# A nanobody against tRNA wybutosine-synthesizing protein 3

A glutamate projects from a helix of tRNA wybutosine-synthesizing protein 3, from Saccharomycetales, placing a negative charge among greasy side chains where a nanobody meets it. All structures and outcomes described here are computed predictions, and none has been measured in an experiment.

Target: MARQNPFDQKKASILAEIQSLQPDLSPKGDVDVLCYPIMELINSHNDMVTTSSCSGRLSVFIEGTKSHNGLQKSGGKGEGGRWLYVTHDVNEVRGWLDKINPDTFTFAQEDFTHLIGDSVSGKRLALYKYEPFILHVKCRDFAVASKLYNTAMSCGFRESGIGSNNLVAIRINIRLDIPIGFLDETTNKITCCVFPHYIKFIDELTVSKFEENKKKMQVFYDRVESNMFETAGVNTSLD

Starting nanobody: QVQLQESGGGLVQAGGSLRLSCAASGNTSSIGIIGWYRQAPGKEREFVAAILRSGSTNYADSVKGRFTISRDNAKNTVYLQMNSLKPEDTAVYYCASGFLLYWGQGTQVTVSS

Co-folded model of the target and the binder:
């Protein structure tokens, strides 16, 4: 006779699915191997299970067309959006421009305002983004969710929140969101509004963001370990 | 490539004790957390206990106070001391590591009333 808590059943199902996806844990760049330690830690807790994660990435993409609903908030992947470059690996940040088709960009040498037309808001932008670590954790009850949330907040994850069904979003504001140009619909090339040296500058800024993100992930790991797990040794009440 | 091998299972009367071992071999430098899971016939595999490299622990509510997980990092071995065993503890016990990538073969624990 077992009083099966719905959380226990859900966690077992999620872990079984994770195990069945073992080939997807390959280091093929889509699997966030940098998230494995924090996912392992959280999933080793009776009252928590991870549901989704992203370790952080650089992306360069062209916005899709958004005619009616205006769902811009989610990064502009809409109709016809296209990735130019994506990486989760800090070592792949520098030199990305040299890795894409050189005919993709035209670097504006003169006034490009005549190419914009009536409004910049009507243009499909080329966006250079850094997006940080994000983690979703389902918790057994509100007490656990609250404790995890407070742990995240104490580490500077100030965009974190508790949703329905005790789902905790762990979110931090380590971002870049930089328009670098717009699509010229007549040539299907991107008019790049910045000099190539500016691209190198923001690449260095992105490397710095990767390092900051990595440090924050480690701080979060350590704080989850200390706050959510029982110590085996002596607990001292020091201030 | 990590190999995990459980041992120490067997038949025991209710109220009795058993100590399970999980020996790790291979590329053990990548192992930080080892967890114990169990699966009774007709039931889903469930979490029992986990121990971090630091020695910090977490337990399922059904075993807290009765089971103790410990590790000997020099021997790459994790132990599960199971006291005050109940018939409900009857299951195959597995150790796992590497974000559930590496599992042992399991050891049977049977608690008779």
């Amino acid at each position: 006779m077992a009083r099966q808590n719905p959380f226990d059943q859900k966690k077992a199902s999620i872990l079984a699915e994770i195990q069945s996806l073992q080939p997807d844990l390959s280091p093929k760049g889509d699997v966030d191997v940098l998230c494995y330690p924090i996912m392992e830690l959280i999933n080793s807790h009776n009252d928590m299970v991870t549901t989704s994660s992203c370790s952080g990435r650089l992306s360069v993409f062209i916005e899709g067309t958004k005619s009616h609903n205006g769902l811009q908030k989610s990064g502009g992947k809409g109709e016809g959006g296209r990735w130019l470059y994506v990486t989760h690996d800090v070592n792949e940040v520098r030199g990305w421009l040299d890795k894409i088709n050189p005919d993709t960009f035209t670097f504006a040498q003169e006034d490009f305002t005549h190419l914009i037309g009536d409004s910049v808001s009507g243009k499909r932008l080329a966006l250079y983004k850094y997006e940080p670590f994000i983690l979703h954790v389902k918790c057994r009850d509100f007490a656990v969710a609250s404790k995890l949330y407070n742990t995240a907040m104490s580490c500077g994850f100030r965009e974190s929140g508790i949703g329905s069904n005790n789902l905790v979003a762990i979110r931090i504001n380590i971002r870049l969101d930089i328009p670098i140009g717009f699509l010229d619909e007549t040539t299907n090339k991107i008019t790049c509004c910045v000099f190539p040296h500016y691209i190198k500058f923001i690449d260095e800024l992105t490397v710095s963001k990767f390092e900051e993100n990595k440090k924050k992930m480690q701080v979060f790991y350590d704080r989850v370990e200390s706050n959510m797990f029982e110590t085996a040794g002596v607990n001292t009440s020091l201030d | 490539q990590v190999q995990l091998q459980e041992s120490g299972g067997g038949l025991v009367q209710a109220g009795g004790s058993l100590r399970l071992s999980c020996a790790a071999s291979g590329n053990t430098s990548s192992i930080g957390i080892i967890g114990w899971y169990r699966q009774a016939p007709g039931k889903e595999r469930e979490f029992v206990a986990a121990i971090l490299r630091s020695g910090s622990t977490n337990y399922a509510d059904s075993v807290k106070g009765r089971f103790t997980i410990s590790r000997d990092n020099a021997k790459n071995t994790v132990y599960l001391q199971m006291n005050s065993l109940k018939p409900e503890d009857t299951a195959v016990y597995y150790c796992a590591s590497g974000f559930l990538l590496y599992w042992g073969q399991g050891t049977q624990v049977t608690v008779s009333s």

Numbering is sequential along each chain and follows no antibody scheme. The glutamate, target Glu40, hydrogen-bonds to the backbone of the nanobody's CDR3 loop, while CDR2 lies against target Glu225, Phe229 and Glu230. Each swap is made in the working design, the best nanobody so far.

## N58Q and L100T

Asn58 in CDR2 hydrogen-bonds to target His45 and the Asn46 backbone, and rests against His45 and Phe229. Leu100 in CDR3 touches target Leu15. With glutamine and threonine in their places, the design scores far below the start and has no reliable pose. A longer amide may misplace the hydrogen bonds, or threonine may offer too little nonpolar surface.

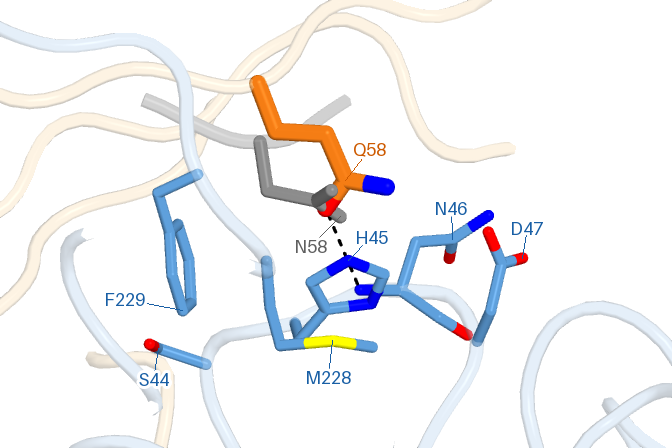
N58Q near target His45, Asn46 and Phe229, with the old side chain gray, the new one orange and target residues blue. Each close-up shows one of several predicted models, with close polar atoms joined by dashes; a bond that most other predictions lack is treated as absent in the text.

## L52G

Leu52 in CDR2 nestles against target Leu41, Glu225 and Phe229. Glycine here scores far below the working design. The nanobody's placement becomes uncertain, probably because the swap empties a hydrophobic contact and loosens the loop.

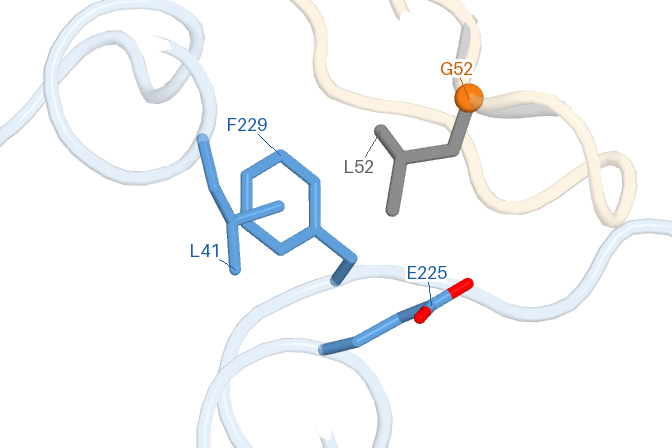
L52G laid onto the earlier pose, beside target Leu41, Glu225 and Phe229.

## T57K

Thr57 in CDR2 shares a backbone-to-backbone hydrogen bond with target Glu230. The lysine design scores far below the working design, and no dependable pose emerges. Lysine has the same backbone groups, so that contact does not explain the drop.

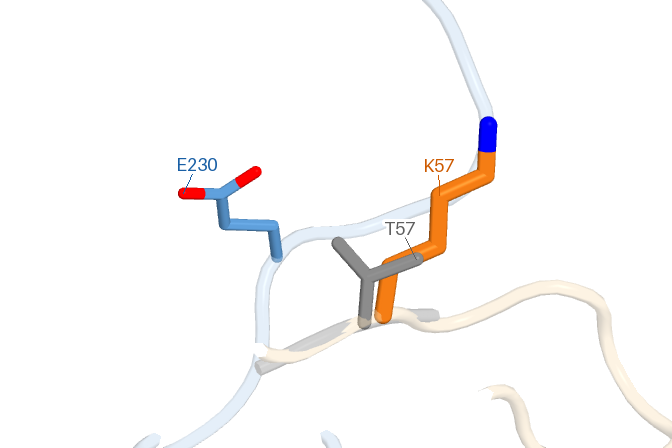
T57K beside target Glu230.

## I33T and F99V

Ile33 in CDR1 touches target Glu40 and Leu41. Phe99 in CDR3 meets target Ile18, Leu25, Tyr36, Met39 and Glu40, and its backbone bonds to Glu40. Shrinking both gives a design that scores far below the working one, with no settled pose. Lost hydrophobic packing is a likely cause, though neither swap can be singled out.

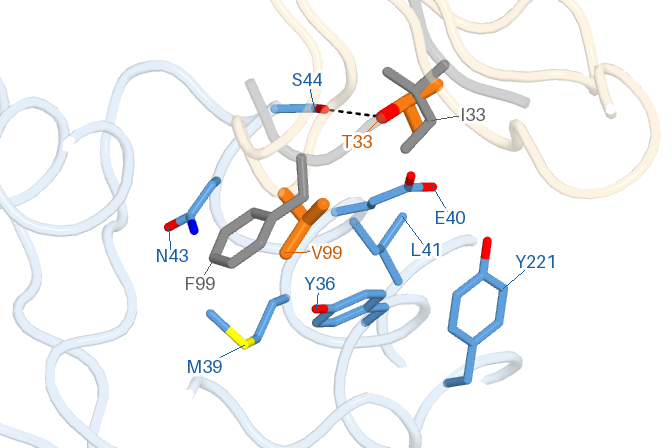
F99V and I33T near target Tyr36, Met39, Glu40 and Leu41.

## L100F

Leu100, the CDR3 contact with target Leu15, becomes phenylalanine. This scores above the start and becomes the working design. The ring lies against target Asn43 instead, and its broader face may cover the helix better.

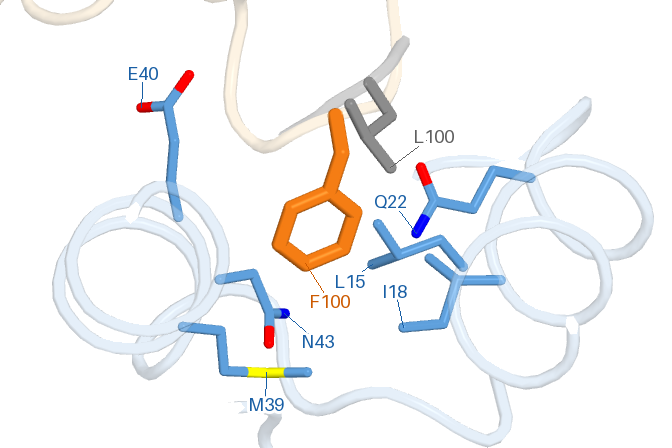
L100F among target Leu15, Ile18, Met39 and Asn43.

## I33Y

Tyrosine replaces Ile33, the CDR1 residue resting on target Glu40 and Leu41. The result scores far below the working design and cannot be placed with confidence. A long, rigid ring plausibly crowds the helix.

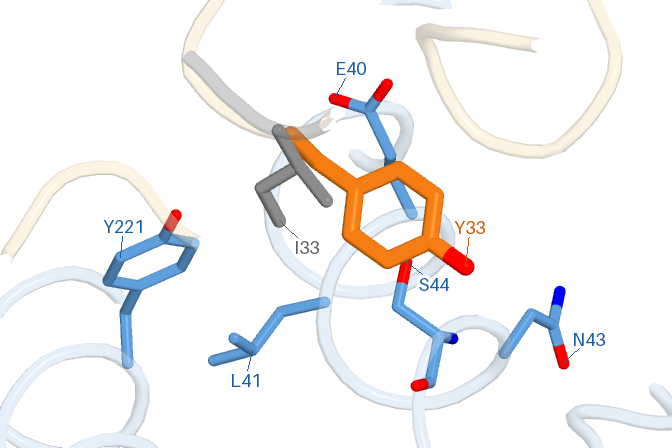
I33Y laid onto the earlier pose, near target Glu40, Leu41 and Ser44.

## S54Y and F99T

Ser54 in CDR2 hydrogen-bonds to target Glu225. Binder Phe99 now touches target Tyr36 and Glu40, keeping its backbone bond. The double swap scores below the working design. Tyr54 finds no steady partner, Thr99 touches only Glu40, and neither binder position 98 nor 99 retains its backbone bond to that glutamate. Losses in either loop could be responsible.

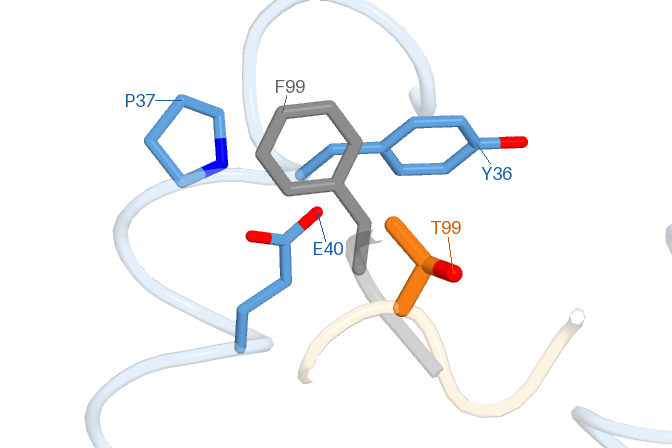
F99T beside target Tyr36, Pro37 and Glu40.

## G98R

Gly98 in CDR3 bonds through its backbone to target Glu40. Arginine scores far below the working design, leaving no trustworthy pose. Although its charge complements glutamate, the close approach may depend on glycine's small size or backbone freedom.

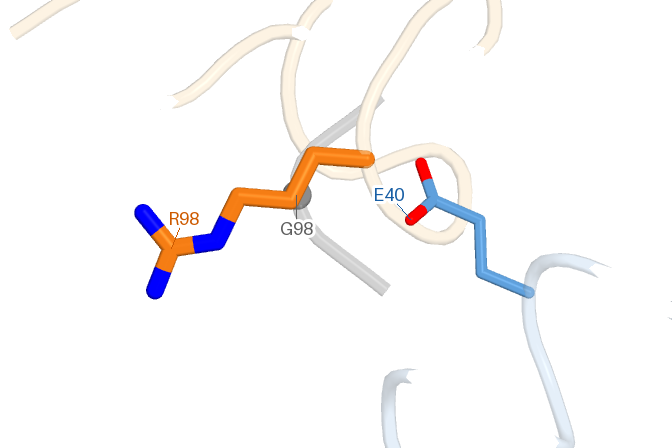
G98R beside target Glu40.

## T57R and F99R

Arginine replaces both Thr57, the backbone partner of target Glu230, and Phe99, which lies on target Tyr36 and Glu40. Together they score below the working design. Arg57 preserves its bond, while Arg99 keeps Tyr36 but loses Glu40. Binder Ile33 gains target Ser44, and binder Glu44 leaves target Ala12. The lost Glu40 contacts may matter, but the swaps are not separated. Since a pose survives with Arg57, charge alone seems a poor explanation for T57K.

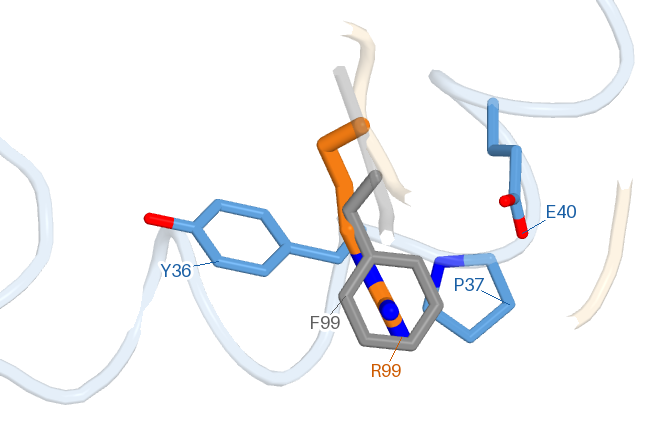
F99R beside target Tyr36, Pro37 and Glu40.

## A50N

Ala50 in CDR2 presses its methyl group against target Ser44. With asparagine, the design scores far below the working one and lacks a reliable pose. The space probably cannot hold a larger, polar group.

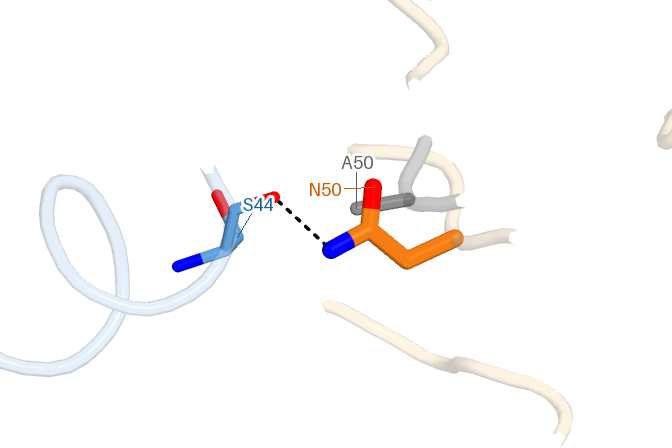
A50N beside target Ser44.

## S54N and S56N

In CDR2, Ser54 hydrogen-bonds to target Glu225, while Ser56 only grazes target Glu225, Phe229 and Glu230. The asparagine pair scores above the working design, and both swaps are carried forward. Asn54 trades the hydrogen bond for simple contact with Glu225. Asn56 bonds to the Glu225 backbone and lies against Phe229 and Glu230. Its extra reach may explain the gain, though it is not tested alone.

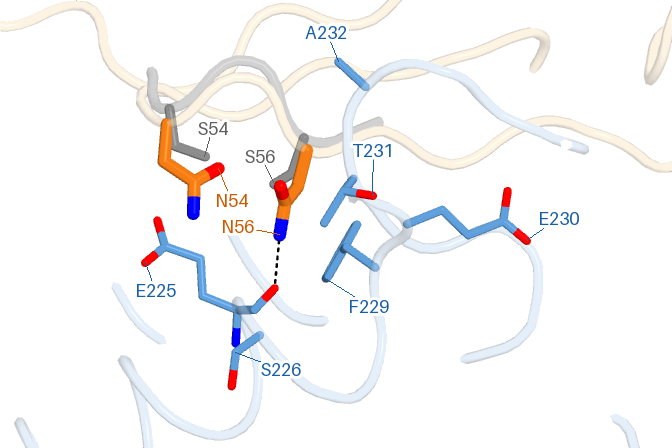
S56N and S54N near target Glu225, Phe229 and Glu230.

## G55M and S97K

Gly55 in CDR2 brushes target Ala232, and Ser97 in CDR3 brushes target Glu40. The swapped design scores about level with the working design and is not kept. Met55 remains peripheral, while Lys97 forms a salt bridge with Glu40 and the pose shifts. Binder Phe99 exchanges target Tyr36 for Asn43, binder Phe47 leaves target Ser44, and binder Gly98 loses its bond to Glu40. These losses may offset the bridge.

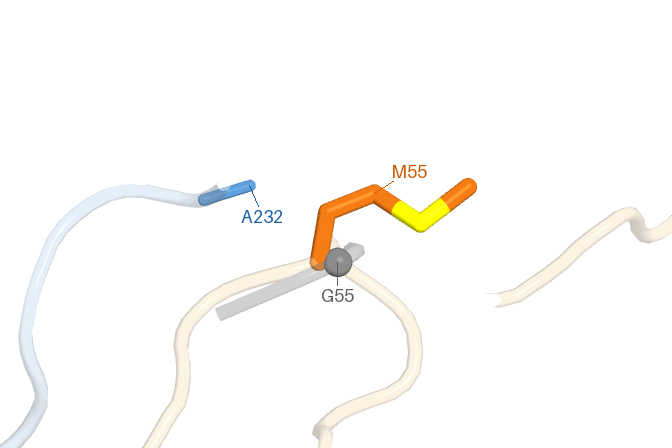
G55M beside target Ala232.

## F99Y

Binder Phe99 now contacts target Ile18, Gln22, Tyr36, Met39 and Glu40. Tyrosine scores about the same, so phenylalanine stays. The new ring meets target Tyr36, Pro37 and Glu40, with the backbone bond intact. In the framework, Tyr37 reaches target Leu15 and Glu44 gains a backbone hydrogen bond with target Gln4. The exchange appears roughly even.

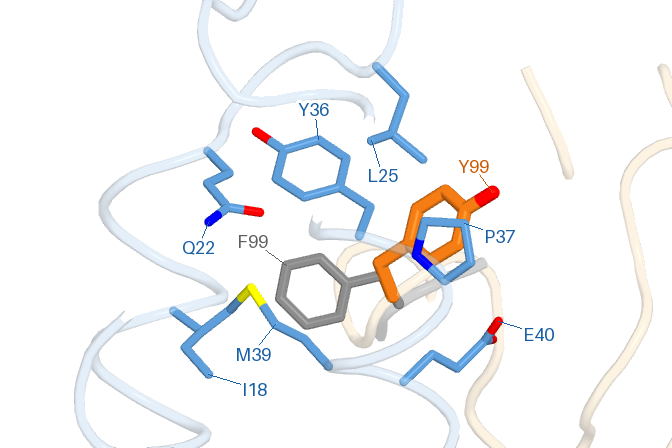
F99Y among target Ile18, Tyr36, Pro37 and Glu40.

## T57L

Leucine replaces Thr57, still paired with the backbone of target Glu230. The design scores on a par with the working one, which stands. Leu57 keeps the bond and touches target Ala232. Target Glu40 gains a backbone bond from binder Ile33 and a salt bridge from binder Arg53. Binder Glu44 bonds to target Gln4, while binder Leu101 leaves target Gln22. The contacts do not explain why these additions bring no gain.

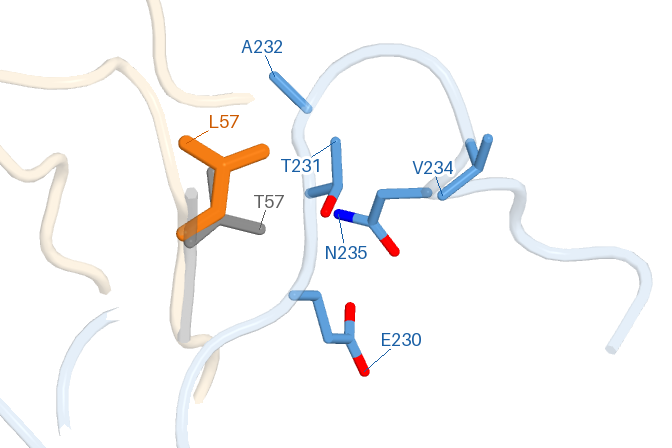
T57L near target Glu230, Thr231 and Ala232.

## N56H

Asn56 in CDR2 bonds to the backbone of target Glu225 and rests on Phe229 and Glu230. Histidine scores far below the working design. Yet it retains those contacts and adds target Thr231, so they do not account for the result. The ring may fit less comfortably than an amide.

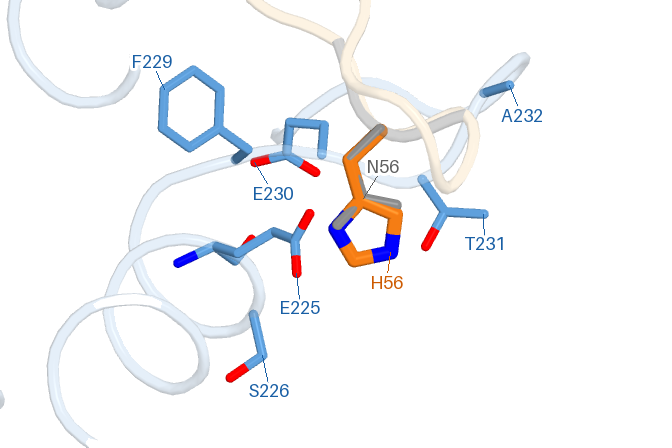
N56H near target Glu225, Phe229, Glu230 and Thr231.

## G32K

Gly32 in CDR1 has no steady contact with the target. The lysine design scores above the working design and replaces it. Lys32 only skims target Tyr221, but binder Phe100 gains target Leu21 and Tyr36. Meanwhile, binder Phe99 loses target Glu40, binder Asn54 leaves target Glu225, and binder Asp61 nears the like-charged target Asp47. The benefit may be indirect, arising as CDR3 resettles.

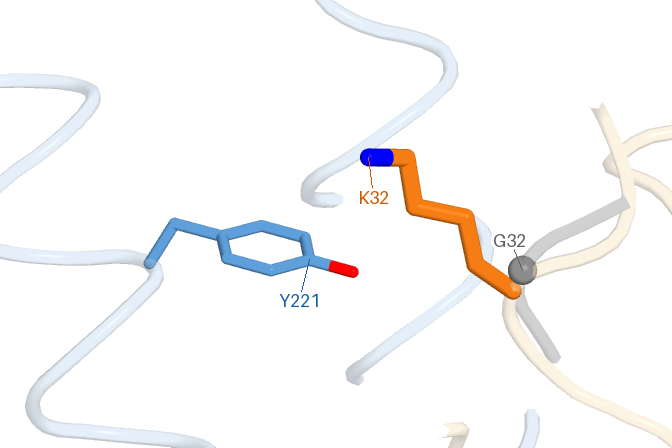
G32K beside target Tyr221.

## F99E

Binder Phe99 now sits among target Ile18, Val31, Tyr36 and Met39. Glutamate here scores below the working design. Glu99 makes backbone bonds to target Gln22 and Glu40 and touches Tyr36 and Glu40, bringing like charges together. Binder Phe100 moves from target Ile18, Leu21 and Tyr36 to Leu15 and Asn43, and binder Asn54 regains target Glu225. Repulsion and lost hydrophobic packing probably outweigh the new bonds.

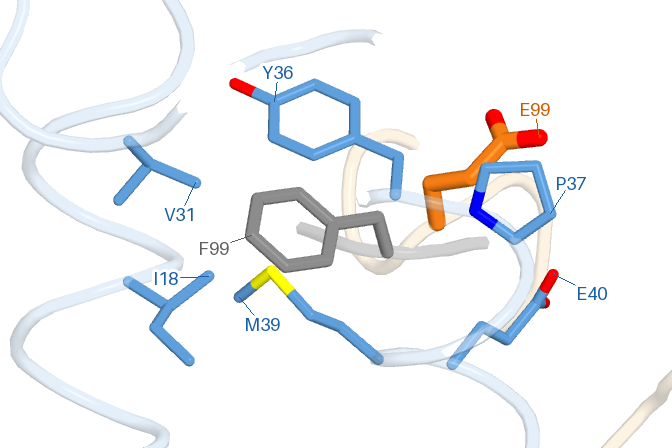
F99E among target Ile18, Val31, Tyr36, Met39 and Glu40.

## G32K, S54N, S56N and L100F together

The best design carries these four swaps. It scores far above the start, and its interface is predicted with confidence.

Final nanobody: QVQLQESGGGLVQAGGSLRLSCAASGNTSSIKIIGWYRQAPGKEREFVAAILRNGNTNYADSVKGRFTISRDNAKNTVYLQMNSLKPEDTAVYYCASGFFLYWGQGTQVTVSS

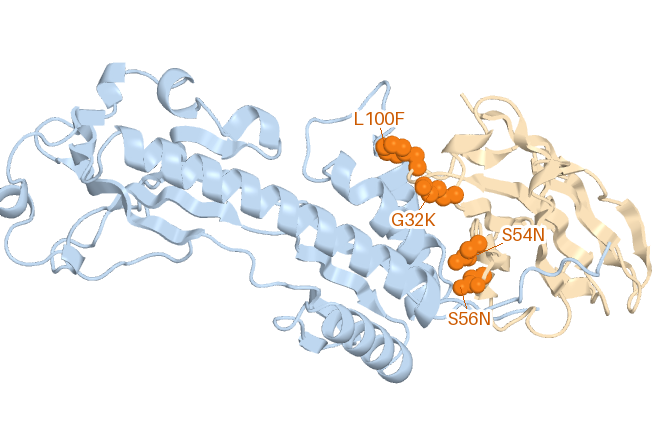
The final complex, with the target pale blue, the binder pale orange and side chains that differ from the start as orange spheres.

## What the target wants

The predictions favor aromatic rings at binder positions 99 and 100, covering the patch around target Ile18 and Tyr36. Phenylalanine suits both, and tyrosine does about as well at 99. Along the target helix from Glu40 to Ser44, they favor a close fit from binder Ile33, Ala50 and Gly98, supported by framework Phe47.

In CDR2, they favor hydrophobic Leu52 against target Leu41 and Phe229, with asparagines at 56 and 58 reaching target backbone groups. Binder position 57 contributes through its backbone and accepts threonine or leucine. Lysine at 32 helps despite little direct contact.

The predictions argue against added bulk at binder positions 33, 50 and 98, glycine at 52, histidine at 56, lysine at 57 and a negative charge at 99. Extra contacts, even a salt bridge to target Glu40, do not by themselves ensure better predicted binding.